The starting design is a nanobody directed at a bacterial Sel1 repeat family protein.

Target: MNETPSPRPLSQAGEEDKTRLLPPAGEERVEKFRATLVGSEPPAGASLALQTLWWEAKGDWQKAHACAQKDEGLTGSIVHAYLHRKEGDLSNARYWYNRAGRPPVEGPFEDEWAALAAELLSA

Starting binder: EVQLVESGGGLVQPGRSLTLSCAASGSTFRTNVDGWYRQAPGKQRELVAAISSGYSDYADSVKGRFTISRDNAKNSIYLQMNSLRPEDTALYYCARFEIGGNPKLYWGQGTQVTVSS

Folding the sequences together gives this model.
Amino acid sequence: MNETPSPRPLSQAGEEDKTRLLPPAGEERVEKFRATLVGSEPPAGASLALQTLWWEAKGDWQKAHACAQKDEGLTGSIVHAYLHRKEGDLSNARYWYNRAGRPPVEGPFEDEWAALAAELLSA
Amino acid sequence: EVQLVESGGGLVQPGRSLTLSCAASGSTFRTNVDGWYRQAPGKQRELVAAISSGYSDYADSVKGRFTISRDNAKNSIYLQMNSLRPEDTALYYCARFEIGGNPKLYWGQGTQVTVSS
Repeated sequence: MNETPSPRPLSQAGEEDKTRLLPPAGEERVEKFRATLVGSEPPAGASLALQTLWWEAKGDWQKAHACAQKDEGLTGSIVHAYLHRKEGDLSNARYWYNRAGRPPVEGPFEDEWAALAAELLSA
Repeated sequence: EVQLVESGGGLVQPGRSLTLSCAASGSTFRTNVDGWYRQAPGKQRELVAAISSGYSDYADSVKGRFTISRDNAKNSIYLQMNSLRPEDTALYYCARFEIGGNPKLYWGQGTQVTVSS
């Protein structure tokens, strides 16, 4: 029996939790980025790596891949790896993970997308 | 297949308020980004507000006057429009982007808002 009680301010009432506004900063930034997906273009000022993720989420692989190819650094390599993993080209994905200096990722694509977005938005 | 039906539009005087509602059906994904667009006569459709998991964002022209919200239990999206101005006159559309599965943007048929003396 080693369970630590979780804190829970019931929104009791009322003491409204203004610091609901203190969700982990990464979570809020990712949700702000996600909210742009209802629009027609990536957010102004988004890096090429962020644009890669944005276009991939919209289902436009060609634009996503073009953005990844233009980013010659490590952030371009990691989103490039994600694109190839999602398309099922695992040998090419491994090449790009290696260029990024990262182990290949497994698991749901949506989790990798969100983790990459959080990382890229925090830089 | 997601279907969206807007309601709540109408004719109002400047300075007044309206609430638009959008009833969504057919969605089975829990992660949705919802938004409101508007199209004024002779203009292109523009994004007015968007909401994802409690986070919301707005076009500059409506910040502080409009509030997007949603009730996931009722699968409904709302736009509270305060301090309405004649330039807010437009056909207002609800939009939903489903995350997961095949990405797709869905649209309603629109509800007219007219702000006129």

Every structure and outcome here is a computed view of the interface, not a laboratory measurement.

The binder sits mainly against the target helix carrying E31, R34, A35, L37 and V38. From its CDR2 loop, S52, S53 and Y55 gather around target E31. Binder V33, L47 and L105 surround target V38, whose backbone hydrogen-bonds to framework Y37. From CDR3, F97 and P103 reach the neighboring target patch around K58.

## Candidate 1: T31→R

The swap under evaluation is T31→R in CDR1, and the result is predicted to bind more tightly than the start. Threonine has no steady partner. In a shifted pose, the longer, positive arginine forms a salt bridge with target E31 and lies against target R34. The bridge plausibly outweighs repulsion between the arginines. This becomes the baseline, the best design so far, on which further swaps are made.

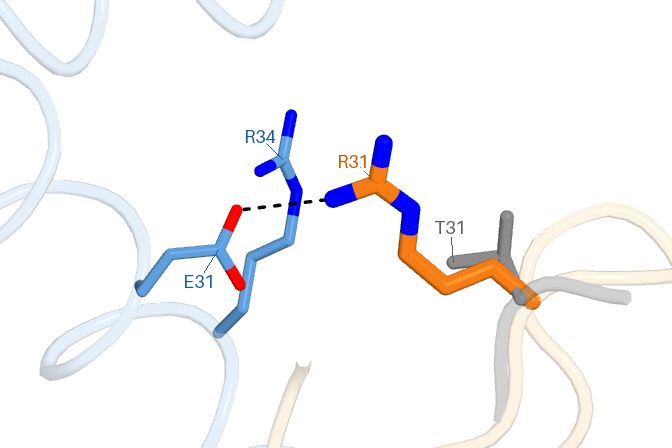
T31→R beside target E31 and R34, with the old binder laid onto the new pose (old side chain gray, new orange, target residues blue). The close-ups each come from a single predicted structure, whose polar contacts are dashed; the text goes by what most predictions agree on, which may be fewer bonds.

## Candidate 2: S53→N, I99→L

What S53→N and I99→L do to predicted binding is improve it. In CDR2, asparagine keeps the contact with target E31 and adds a hydrogen bond to E27. In CDR3, isoleucine only grazes target R34, L37 and E110, whereas leucine settles against R34 and L37. The pose shifts too, loosening binder L105 from target V38. Either swap could be responsible, and both carry forward.

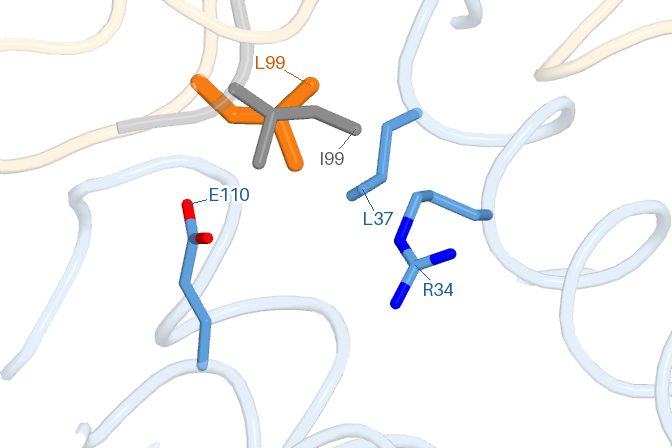
I99→L beside target R34, L37 and E110.

## Candidate 3: V33→I, L105→N

The form with V33→I and L105→N is predicted to grip far less tightly, and it cannot be placed reliably. In the baseline, CDR1's V33 nestles among target R34, A35 and V38, while CDR3's L105 skims V38. Isoleucine may crowd the helix, or polar asparagine may suit that nonpolar surface poorly. Neither swap is kept.

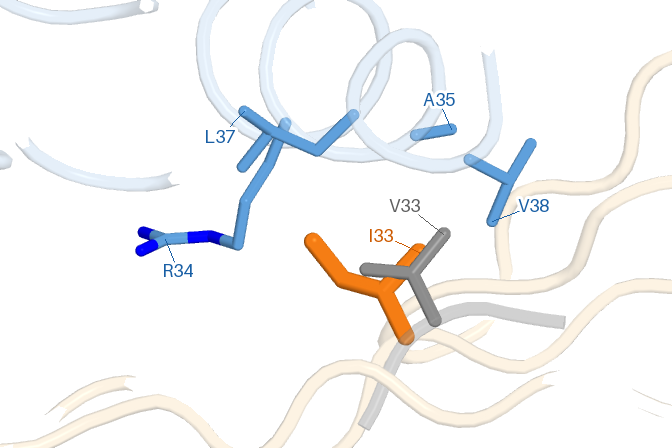
V33→I beside target R34, A35, L37 and V38.

## Candidate 4: S56→T, F97→Y

Between the baseline and the variant with S56→T and F97→Y, the better predicted binder is by far the baseline. Binder S56, in CDR2, only brushes target K32, but F97 rests on target L37, V38 and K58. Tyrosine's hydroxyl may be hard to accommodate there, though the variant's pose is uncertain and threonine could contribute.

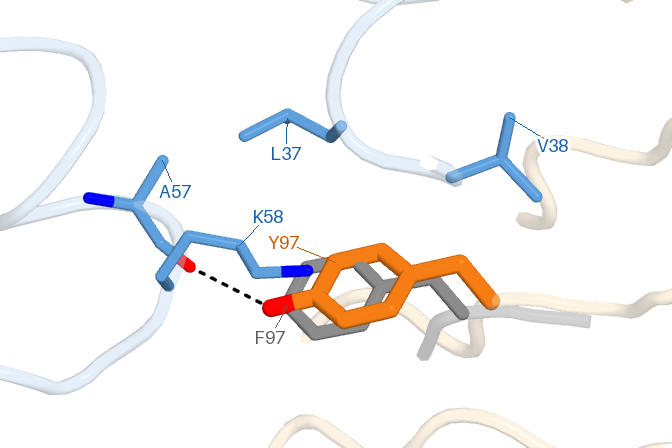
F97→Y beside target L37, V38 and K58.

## Candidate 5: F97→D, P103→K

For F97→D with P103→K, the computed verdict is a large loss, with no dependable pose. Aspartate puts a charge where the ring covers hydrophobic target L37 and V38. Lysine replaces a proline lying against target K58 and G59, and might repel K58. Both swaps are dropped.

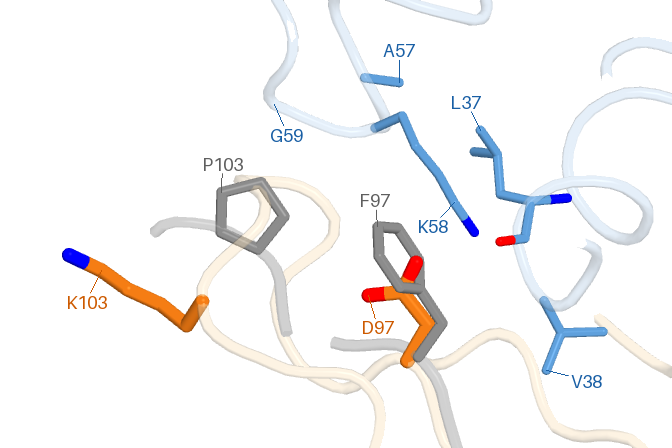
F97→D and P103→K laid onto the earlier pose, near target L37, V38, K58 and G59.

## Candidate 6: V33→F, D34→E

The effect of V33→F with D34→E, both in CDR1, is strongly unfavorable for predicted binding. No clear arrangement emerges. Phenylalanine may overfill valine's place against the helix, while glutamate lengthens a charged side chain at the edge of target V38. The baseline stands.

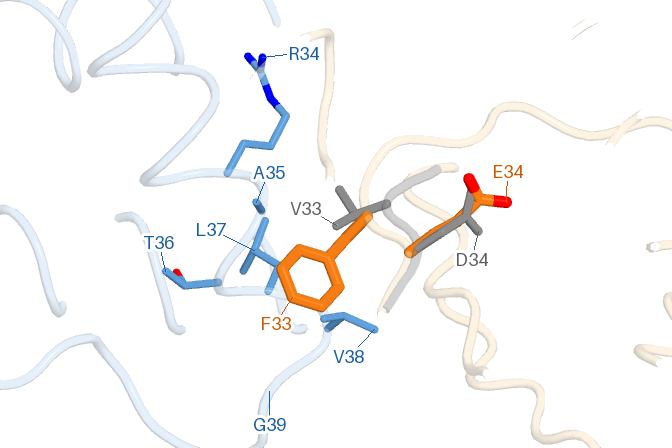
V33→F and D34→E laid onto the earlier pose, along target R34 through G39.

## Candidate 7: I51→L

Here I51→L in CDR2 is evaluated, giving a looser predicted binder than the baseline. Both side chains merely skim target A35, but elsewhere binder L99 loses its hold on target L37. The cost may therefore be indirect, with altered branching disturbing how the loops sit. Isoleucine stays.

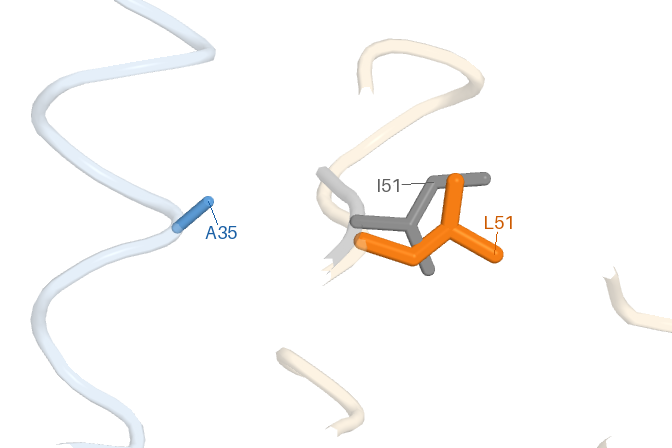
I51→L beside target A35.

## Candidate 8: F97→W

What F97→W does to modelled binding is reduce it sharply, leaving the pose unresolved. Tryptophan is still aromatic, so its larger size is a likely problem in the space bounded by target L37, V38 and K58. The swap is discarded.

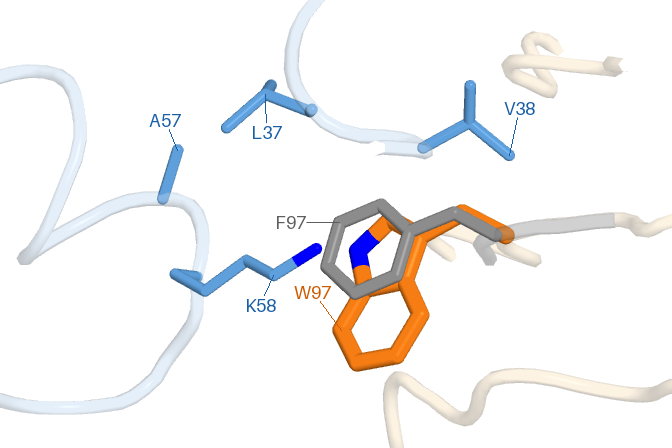
F97→W laid onto the earlier pose, near target L37, V38 and K58.

## Candidate 9: V33→L, N53→H

With V33→L and N53→H, the binder is expected to grip much less tightly, and its placement is unclear. Leucine adds bulk against target R34, A35 and V38, while histidine may fail to reproduce asparagine's hydrogen bond to target E27. Their effects cannot be separated here, and neither is kept.

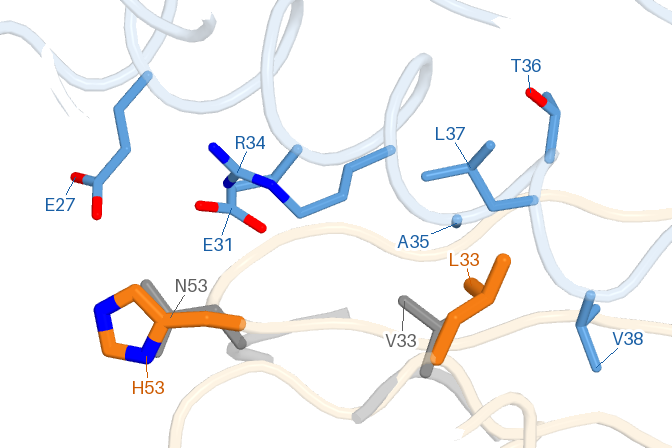
V33→L and N53→H laid onto the earlier pose, near target E27, E31, R34, A35 and V38.

## Candidate 10: N53→S, F97→L

Of the baseline and the variant with N53→S and F97→L, neither is clearly the better predicted binder. As the pose shifts, serine still meets target E31 but gives up the hydrogen bond to E27. Leucine retains target L37 but not V38 or K58. These lost contacts do not explain the even result. The baseline is unchanged.

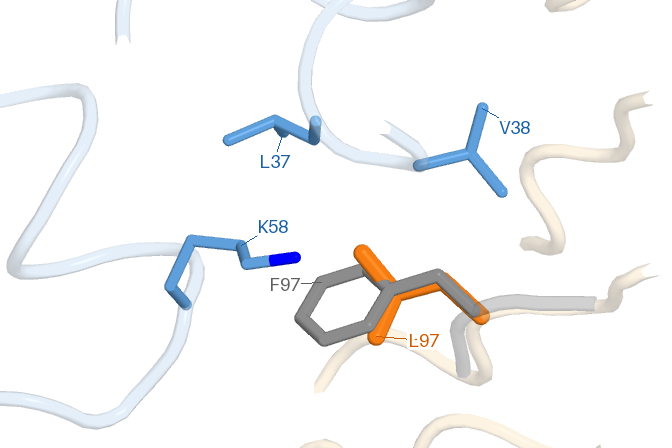
F97→L near target L37, V38 and K58, with the old binder laid onto the new pose.

## Candidate 11: S52→A, F97→L

For S52→A with F97→L, the predicted verdict is a loss. Alanine stays against target R34 and A35 but lacks the hydroxyl that bonds to E31, and leucine again holds only target L37. Binder R31 also loses its salt bridge and its contact with target R34, and Y55 leaves target E27. Since F97→L is tolerated in the previous pairing, suspicion falls on the missing hydroxyl. Both swaps are dropped.

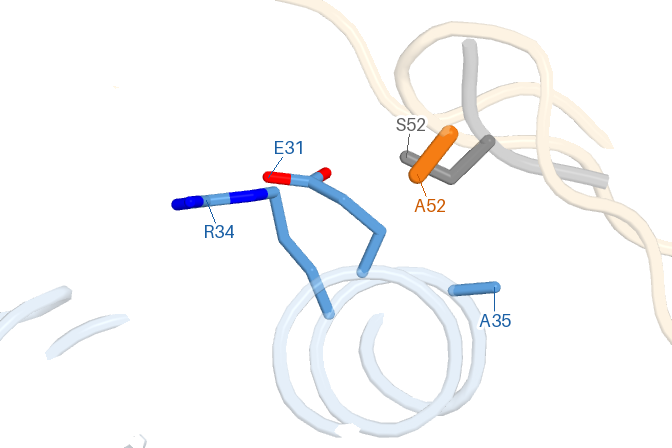
S52→A beside target E31, R34 and A35.

## Candidate 12: R31→F, Y55→D

The computed effect of R31→F with Y55→D is highly unfavorable, and no trustworthy pose results. Phenylalanine cannot form arginine's salt bridge. Aspartate brings negative charge to where tyrosine lies across target E27, E28 and E31, probably inviting repulsion. The baseline holds.

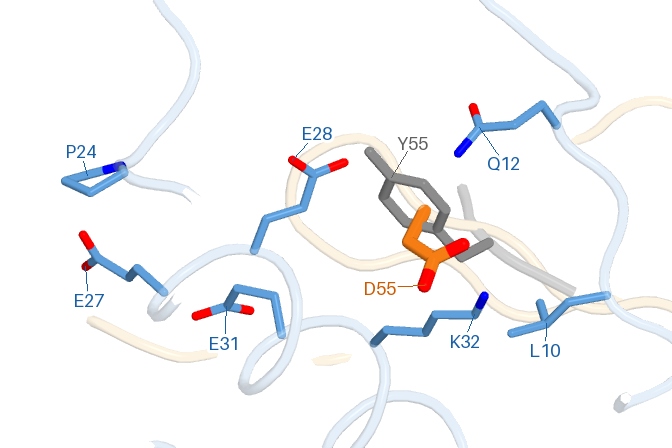
Y55→D among target residues including E27, E28, E31 and K32.

## Candidate 13: A50→Y, P103→L

The pair under evaluation is A50→Y and P103→L, and it yields a far looser predicted binder with no settled placement. Small A50 in CDR2 sits directly against target A35, where tyrosine may not fit. Replacing proline may also relax CDR3 where it meets target K58 and G59. Neither swap carries forward.

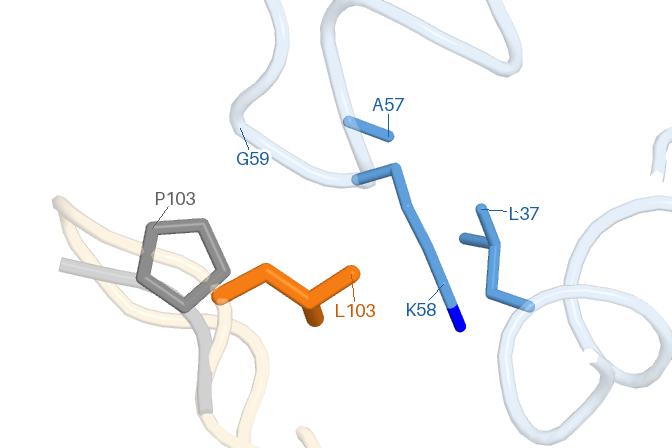
P103→L laid onto the earlier pose, near target L37, A57, K58 and G59.

## Candidate 14: F97→L, L105→M

What F97→L and L105→M do to predicted binding is strengthen it. In a shifted pose, L97 gives up target K58 but covers both L37 and V38. Flexible, unbranched methionine fits against target V38, which L105 scarcely reaches. Better coverage of this hydrophobic patch may explain the gain, though neither swap is tested alone. The pair enters the baseline.

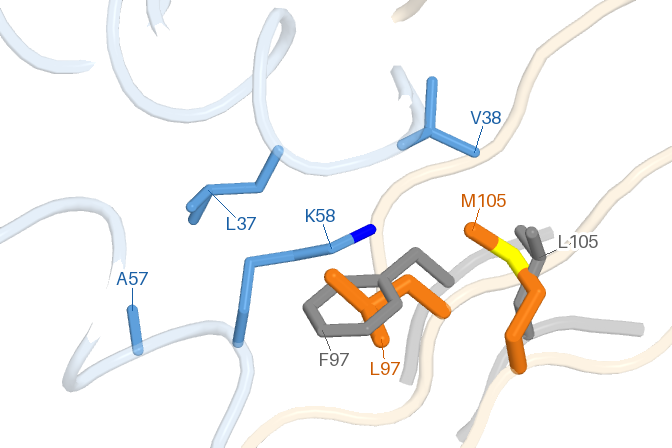
F97→L and L105→M beside target L37, V38, A57 and K58.

## Candidate 15: N32→Y

The N32→Y form is predicted to grip about as tightly as the baseline. Neither side chain at this CDR1 position makes lasting contact with the target, so the ring presumably has nothing to add. Asparagine stays.

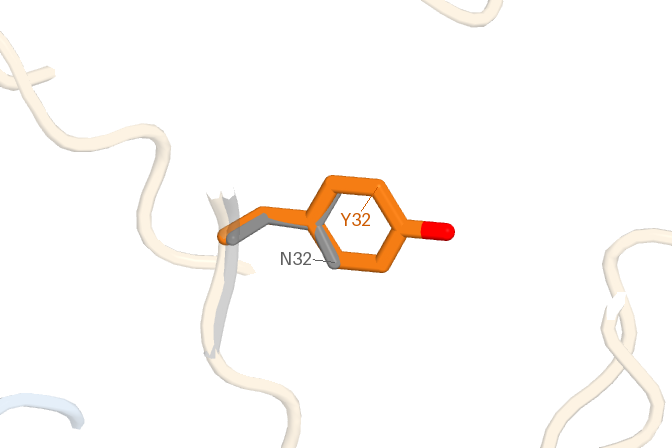
N32→Y, with no target residue close enough to draw.

## Candidate 16: V33→L

Between the baseline and the V33→L variant, the better predicted binder is the baseline. Leucine keeps target R34 but trades A35 and V38 for L37. Binder A50 picks up target V38, while L99 loses target R34 and L37, suggesting that the larger side chain displaces a useful neighbor. Valine is retained.

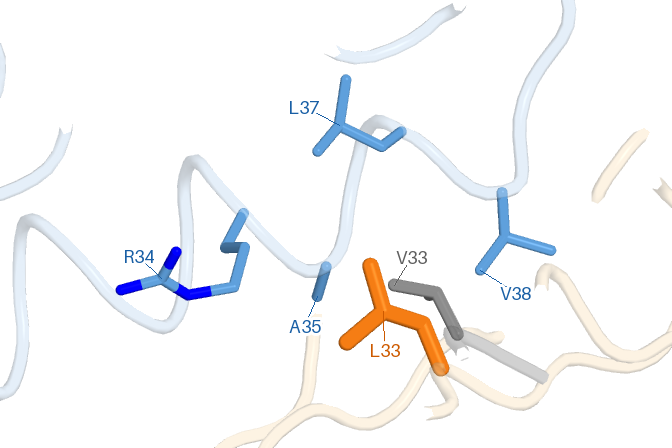
V33→L beside target R34, A35, L37 and V38.

## What this target wants

The best design is candidate 14, which carries T31→R, S53→N, F97→L, I99→L and L105→M. It is predicted to bind far better than the start, with a confidently modelled interface.

Final binder: EVQLVESGGGLVQPGRSLTLSCAASGSTFRRNVDGWYRQAPGKQRELVAAISNGYSDYADSVKGRFTISRDNAKNSIYLQMNSLRPEDTALYYCARLELGGNPKMYWGQGTQVTVSS

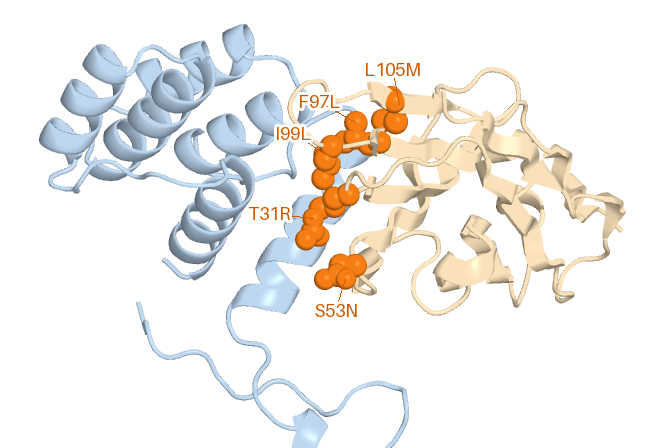
The final complex, with the target pale blue, the binder pale orange and side chains changed from the start as orange spheres.

At the target's acidic patch around E31, the predictions favor a long positive side chain at binder position 31, a small hydrogen-bond donor at 52 and tyrosine at 55. Binder N53 touches this patch too, but its bond to target E27 is absent from the final model.

Around target L37 and V38, they favor medium-sized hydrophobic side chains: leucine at binder 97 and 99 and methionine at 105, supported by framework Y37 and L47. They also favor keeping binder V33 and A50 small, retaining I51, and leaving P103 against target K58 and G59.

The changes to avoid, on these predictions, are extra bulk at binder 33 and tryptophan at 97. Paired swaps also caution, less conclusively, against polar groups at 97, a large residue at 50 and negative charge facing the target's glutamates.